The target is a carrier domain-containing protein from Candidatus Woesebacteria, possibly a single domain of it.

Target sequence: MDSPDKLNIIKVKKILAEHLGIEPDDIELNDSLTEDLHMKPSDIVDFTVGLSSKGIETDKIDLTSIETLGDLLESLGYDIEY

Starting antibody Fv, numbered sequentially along its heavy (H:) and light (L:) chains: VH: EVQLVQSGPELKKPGASVKVSCKASGYTFTDYILNWVRQAPGQGLEWMGWIVTDVGEPTYADDFKGRFVFSLDTSVSTAYLQISSLKAEDTAVYYCERYDKERNWGQGTLVTVSS VL: DIQVTQSPSSLSASVGDRVTITCITSTDSYSKLNWYQQKPGKVPKLLISGASKLRPGVPSRFSGSGSGTDFTLTISSLQPEDVATYYCLQNGLLSNTFGQGTKVEIK

Here is the predicted structure of the unmutated complex.
């Protein structure tokens, strides 16, 4: 049985891919948001606001503890497998 | 090394305006959000808001919506805090701070408002 | 609006004493609470991130614990150089909230 976290992770990857103009399958959990995905501060803020508009709570995201997409997902409270 | 160097102290009368600068060096200015933090004399730290440096988009805490304006000049890697219609209660040290894991702080700028 | 209540507002203790400072947040912080030290005349210094992660170079007598809404900073054996005001901070992307601060003095 797929966990709700797996469905939420897929949703988050799709939203991120749409923001970046790439395919969801091109995004890996270990990708650095800044170095691998080339996100500027405005990209990261716009992305997290976009998550909130889709009903994903983001007000507790601490960007200082986040380097990768996996880190961001853990910050949202999802259990992830690398 | 990361440095945030702020402009010097200001002595102002009520009703005047002030512009505090925060010049960044040692990193790519547009890669990090900058916070502004206030500390009135003998009081605690108070988050004022931040500015998204690659686009110049500010966000203000509720108590700082109005007379407080954040801005940038990216050509000189500098952030600004402007306070209009100064009041005595605006007397404080104002800090800029890079929003990152290490939380690099400027040295602070004392703004004193007195008649 | 997020509120962070820090206690006590001040304390006085002897060298070697165990000191405990508490922060209570109005909403669940998901263990995203930082502790800062501000020595007189200096800028704030980050001691602990993520409620319990001791930052490099910070003496091991400092520790943080807690989750949900209740968080604690502990100094296991107070030293003279620990005279400072301590602040907790609940980090958020769209809002950041400092506690009121705890002034620590040597008796």
């Amino acid at each position: 049985m797929d966990s709700p976290d797996k469905l939420n992770i897929i949703k988050v990857k799709k939203i991120l891919a749409e923001h970046l103009g790439i395919e969801p399958d091109d995004i890996e959990l270990n990708d650095s948001l800044t170095e691998d995905l080339h996100m500027k501060p405005s990209d990261i803020v716009d992305f997290t606001v976009g998550l909130s508009s889709k009903g994903i709570e983001t007000d507790k995201i601490d960007l200082t503890s986040i380097e990768t997409l996996g880190d961001l997902l853990e910050s949202l409270g999802y259990d992830i497998e690398y | 090394e990361v440095q945030l160097v702020q402009s010097g102290p200001e002595l102002k009368k009520p009703g005047a305006s002030v512009k505090v600068s925060c010049k960044a060096s040692g990193y790519t200015f547009t890669d990090y959000i900058l916070n502004w933090v206030r500390q009135a004399p003998g009081q605690g730290l108070e988050w004022m808001g931040w500015i998204v440096t690659d686009v110049g988009e500010p966000t203000y805490a509720d108590d700082f919506k109005g007379r407080f304006v954040f801005s940038l000049d990216t050509s000189v890697s500098t952030a600004y805090l402007q306070i209009s219609s100064l009041k005595a209660e605006d007397t404080a040290v104002y800090y800029c701070e890079r929003y990152d894991k290490e939380r690099n702080w400027g040295q602070g700028t004392l703004v004193t408002v007195s008649s | 609006d997020i509120q962070v209540t820090q206690s006590p507002s001040s304390l006085s203790a002897s060298v070697g004493d165990r000191v405990t400072i508490t922060c209570i947040t109005s909403t669940d912080s998901y263990s995203k609470l930082n502790w800062y030290q501000q020595k007189p005349g200096k800028v704030p210094k980050l001691l602990i991130s993520g409620a319990s992660k001791l930052r490099p170079g910070v003496p091991s007598r400092f520790s943080g614990s807690g989750s949900g809404t209740d968080f604690t900073l502990t100094i296991s054996s107070l030293q003279p150089e620990d005279v400072a005001t301590y602040y907790c901070l609940q980090n958020g992307l769209l809002s950041n909230t400092f506690g009121q601060g705890t002034k620590v003095e040597i008796k």

All structures and effects described here are model predictions, untested by experiment.

The first design, H:Y99→A in CDR-H3, was predicted to improve engagement of the target. The tyrosine had rested against target L63 and T64. Alanine kept only T64, but H:W50 now reached both, suggesting that the ring had been in the way. Although L:N91 lost its hydrogen bond to target D62, this became the parent sequence.

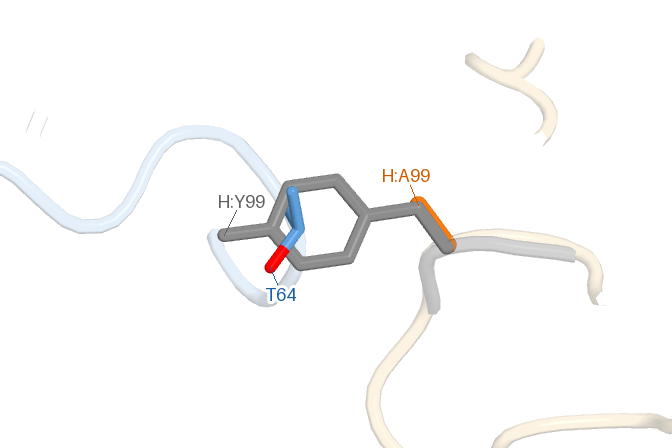
H:Y99→A beside target T64, with the old binder laid onto the new pose, the old side chain gray, the new one orange and the target blue. Throughout, dashed lines are the polar contacts of just the one model drawn; the text counts only contacts that most of the models share.

H:A99→L + L:Y30→K was expected to lower affinity sharply, and no reliable binding pose emerged. Leucine put bulk back beside target T64, while lysine replaced a CDR-L1 ring lying against target K60, L76 and G77. Either crowding or repulsion from K60 could have been responsible.

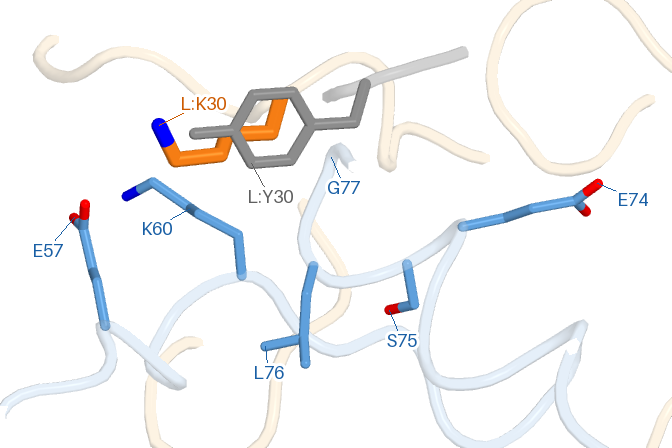
L:Y30→K with target K60, L76 and G77.

In the model, H:D31→V + H:R103→N left the binder far worse at binding, without a credible placement. The aspartate in CDR-H1 had formed a salt bridge with target K40, and the arginine in CDR-H3 had hydrogen-bonded to target T64. Valine has no charge and asparagine less reach, but their effects could not be separated.

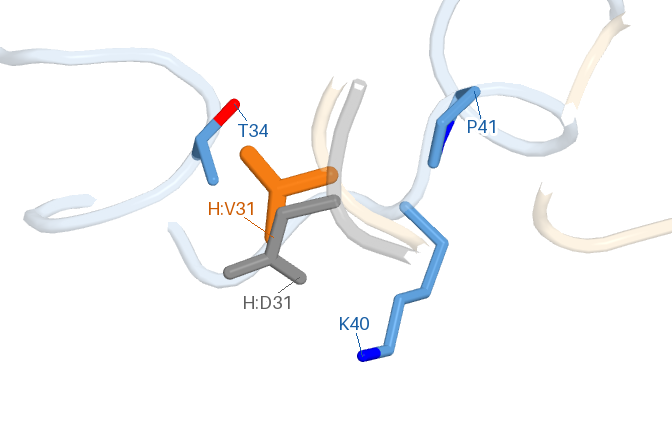
H:D31→V laid onto the parent's pose, near target T34, K40 and P41.

With L:Y30→P + L:K32→P, the predicted hold on the target was about as tight as before. The tyrosine's contacts with target K60, L76 and G77 shrank to a graze of K60, and proline hardly reached E74, where the lysine had met E74 and S75. These CDR-L1 contacts apparently contributed little, and the parent was kept.

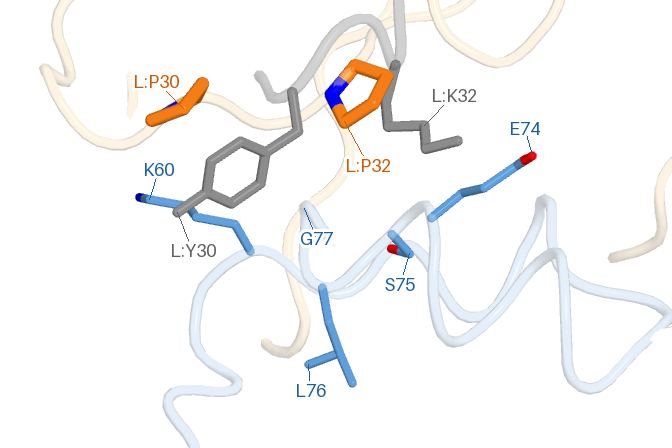
L:Y30→P + L:K32→P with target K60, E74, S75, L76 and G77.

Relative to the parent sequence, H:D31→E + H:A99→K greatly weakened the computed association, leaving no dependable pose. Glutamate preserved the charge facing target K40 but lengthened its reach, and lysine placed a long, charged side chain beside target T64. I suspected crowding at H:99, though neither change was tested alone.

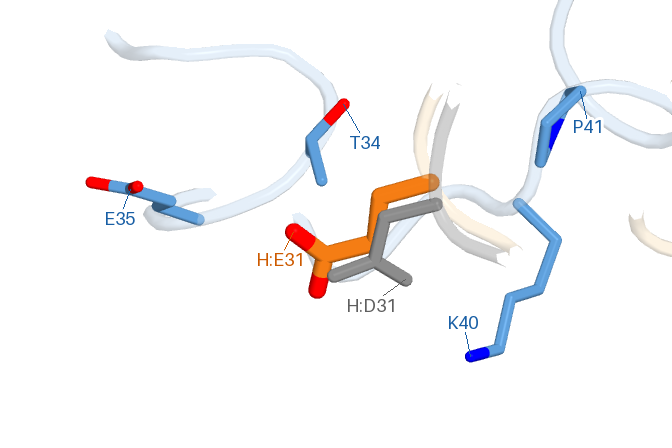
H:D31→E laid onto the parent's pose, near target T34, E35 and K40.

For H:D54→Y, the predicted outcome was a large loss, with no convincing complex. This CDR-H2 aspartate had sat against target K40, P41 and S42, hydrogen-bonding to both the backbone and side chain of S42. A small carboxylate suits the exposed amides at the start of a helix, and tyrosine presumably could not reproduce that fit.

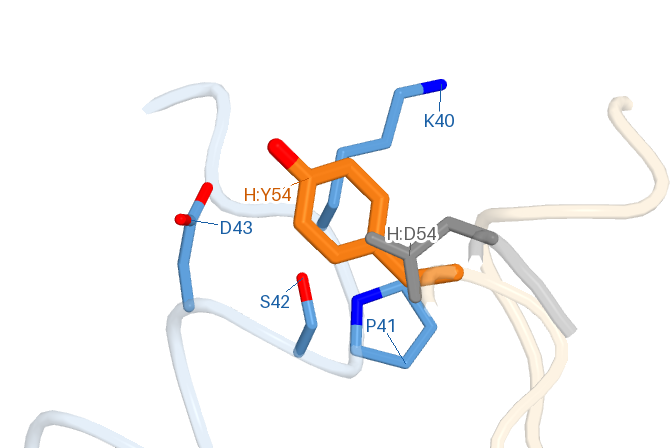
H:D54→Y laid onto the parent's pose, near target K40, P41, S42 and D43.

H:R103→G was expected to lower affinity. The arginine's packing and hydrogen bond with target T64 disappeared, and H:E102 came close to the similarly charged target E67. Arginine probably served both as a donor and as a positive charge beside an acidic surface.

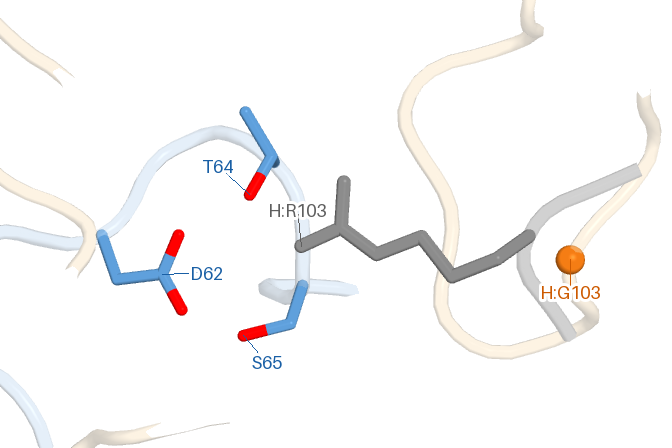
H:R103→G with target D62, T64 and S65.

L:Y30→L + L:L93→M appeared to leave the modelled binder no better or worse, and was not retained. Leucine at L:30 touched only target K60. In CDR-L3, methionine gave up target T48 and T58 but packed against D59, I61 and L63, keeping the backbone hydrogen bonds to D59 and I61. Such main-chain pairing may explain the tolerance for another hydrophobic side chain.

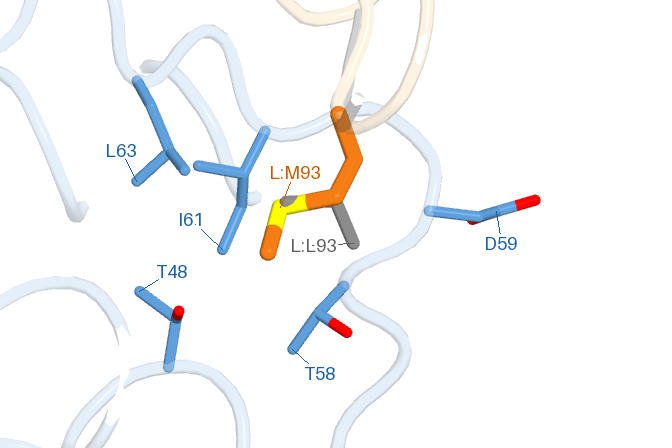
L:L93→M with target T48, T58, D59, I61 and L63.

Given H:I33→Y, the target was predicted to be held about equally tightly. Isoleucine in CDR-H1 had only brushed target P41, whereas tyrosine hydrogen-bonded to its backbone and covered P41, V45 and L63. However, H:D100 lost its backbone hydrogen bond to target T64, perhaps cancelling the gain. The parent stayed.

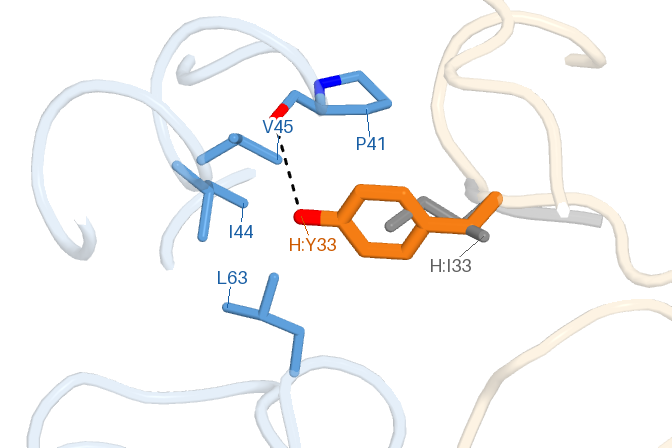
H:I33→Y with target P41, V45 and L63.

Against the parent, H:T30→D + H:D54→G severely weakened the predicted association, and the model found no trustworthy pose. The threonine in CDR-H1 had hydrogen-bonded to target K40. Aspartate might have suited that lysine, so I thought the lost carboxylate at target S42 the likelier cause, without being able to isolate it.

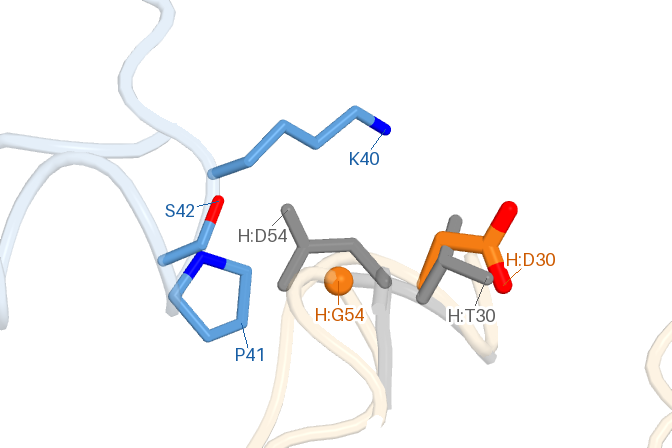
H:T30→D + H:D54→G laid onto the parent's pose, near target K40, P41 and S42.

The computed outcome of L:D28→E was essentially no difference. Both acids barely reached target K60 from CDR-L1, so the extra methylene bought no salt bridge and was not kept.

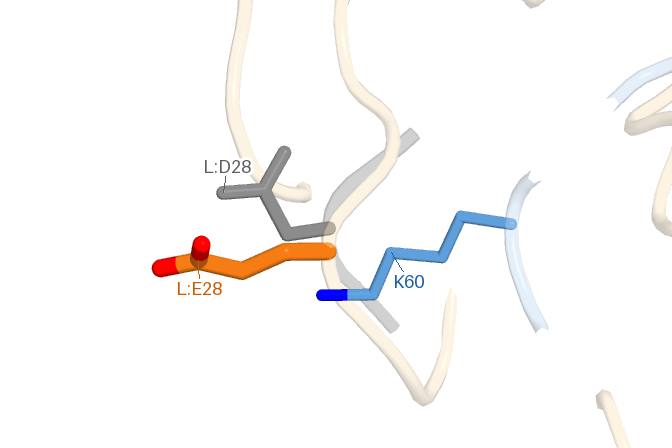
L:D28→E with target K60.

H:V52→I + L:N91→P was expected to raise affinity. In CDR-H2, isoleucine kept valine's contacts with target P41 and S42 and extended to the nonpolar V45. In CDR-L3, proline still lay against target D62 but lacked asparagine's hydrogen bond to T64. Meanwhile H:K101 gained a backbone hydrogen bond to T64, L:K32 bonded to the backbone of S75, and H:W50 slipped off T64. Fuller packing or a stiffer loop could have helped, and both changes entered the parent sequence.

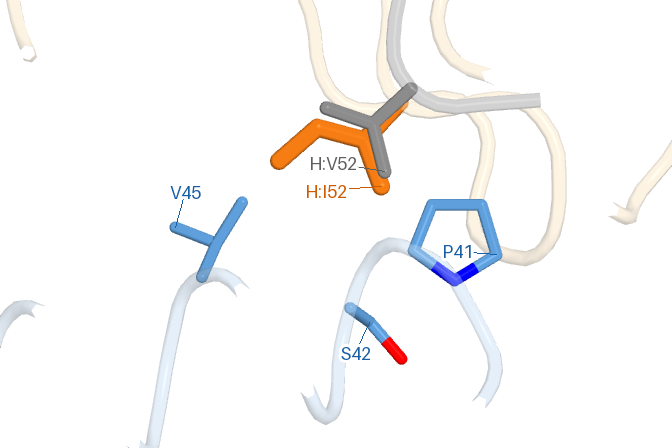
H:V52→I with target P41, S42 and V45.

In the model, H:D100→L + L:K32→S left the binder better at binding. The CDR-H3 aspartate had offered only a backbone hydrogen bond to target T64. Leucine preserved it and nestled against target T34, P41 and I44, a largely nonpolar patch that likely suited it better than a charge. Serine hydrogen-bonded to target S75 and dropped lysine's contact with K60. Nearby, H:K101 gained a salt bridge to target E35, while H:T30 and H:D54 let go of K40. The pair shared the credit and was carried forward.

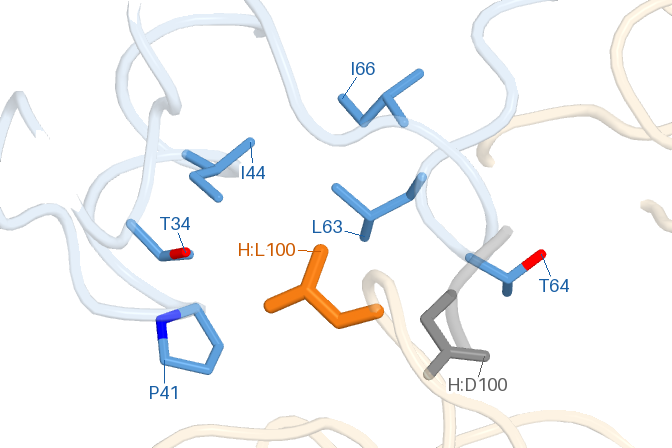
H:D100→L with target T34, P41, I44, L63 and T64.

With L:P91→E, the predicted hold on the target became much weaker. Proline had packed against target D62, and glutamate brought a like charge up to it. That repulsion plausibly disturbed the wider interface, since L:L93 lost its backbone bond to target D59 and L:K53 its salt bridge to E74.

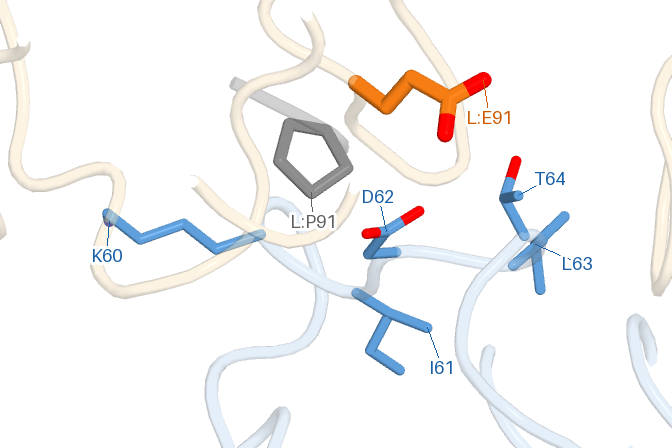
L:P91→E with target K60, I61, D62, L63 and T64.

Compared with the parent sequence, H:D54→L weakened the modelled association. Leucine touched only target K40 and could make neither of the hydrogen bonds to S42, while H:I52 lost P41 and H:V55 lost S42. Like the tyrosine result, this suggested that the aspartate anchored CDR-H2.

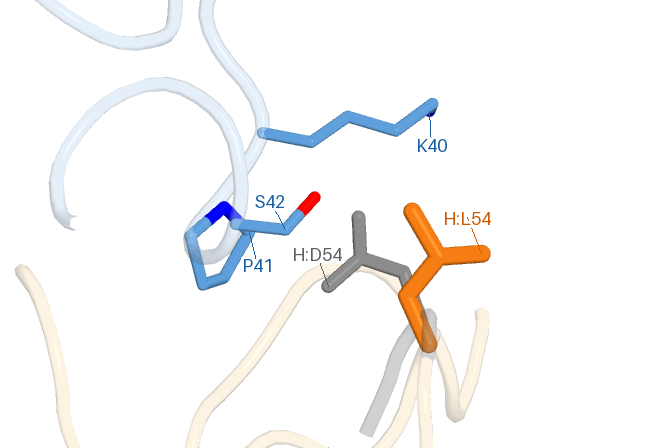
H:D54→L with target K40, P41 and S42.

The best design overall carried H:V52→I + H:Y99→A + H:D100→L + L:K32→S + L:N91→P. It was predicted to bind far better than the start, with moderate confidence in its interface.

Final sequence: VH: EVQLVQSGPELKKPGASVKVSCKASGYTFTDYILNWVRQAPGQGLEWMGWIITDVGEPTYADDFKGRFVFSLDTSVSTAYLQISSLKAEDTAVYYCERALKERNWGQGTLVTVSS VL: DIQVTQSPSSLSASVGDRVTITCITSTDSYSSLNWYQQKPGKVPKLLISGASKLRPGVPSRFSGSGSGTDFTLTISSLQPEDVATYYCLQPGLLSNTFGQGTKVEIK

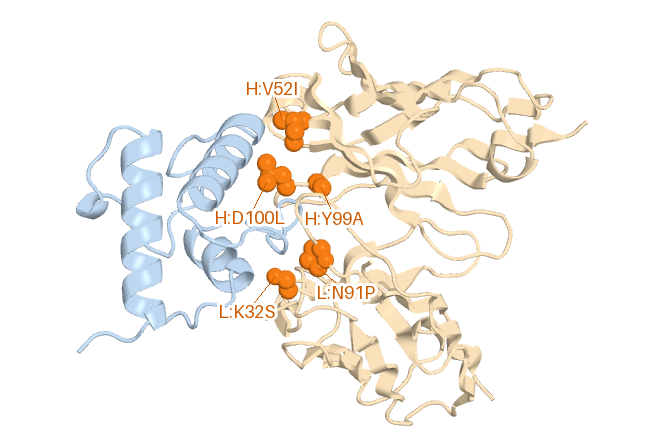
The final complex, with the target pale blue, the binder pale orange and the side chains that differ from the start as orange spheres.

The predictions favored a binder gripping both the helix start at target P41 and S42 and the loop from D59 to T64. The clearest polar requirements were aspartate at H:54 for S42 and arginine at H:103 for T64. Between these sites, they favored a small residue at H:99, with H:W50 covering L63 and T64. The improved designs also placed aliphatic side chains at H:52 and H:100 against P41, I44 and V45, although each arrived with a light-chain change, proline at L:91 or serine at L:32.

L:93 paired with the target's backbone and accepted leucine or methionine. Around the edge, H:D31 complemented target K40, H:K101 met E35, and L:K53 met D71 and E74, while L:28 and L:30 seemed to matter little. The predictions argued against an acid at L:91 facing D62, losing the side chains at H:54 or H:103, and probably any return of bulk to H:99.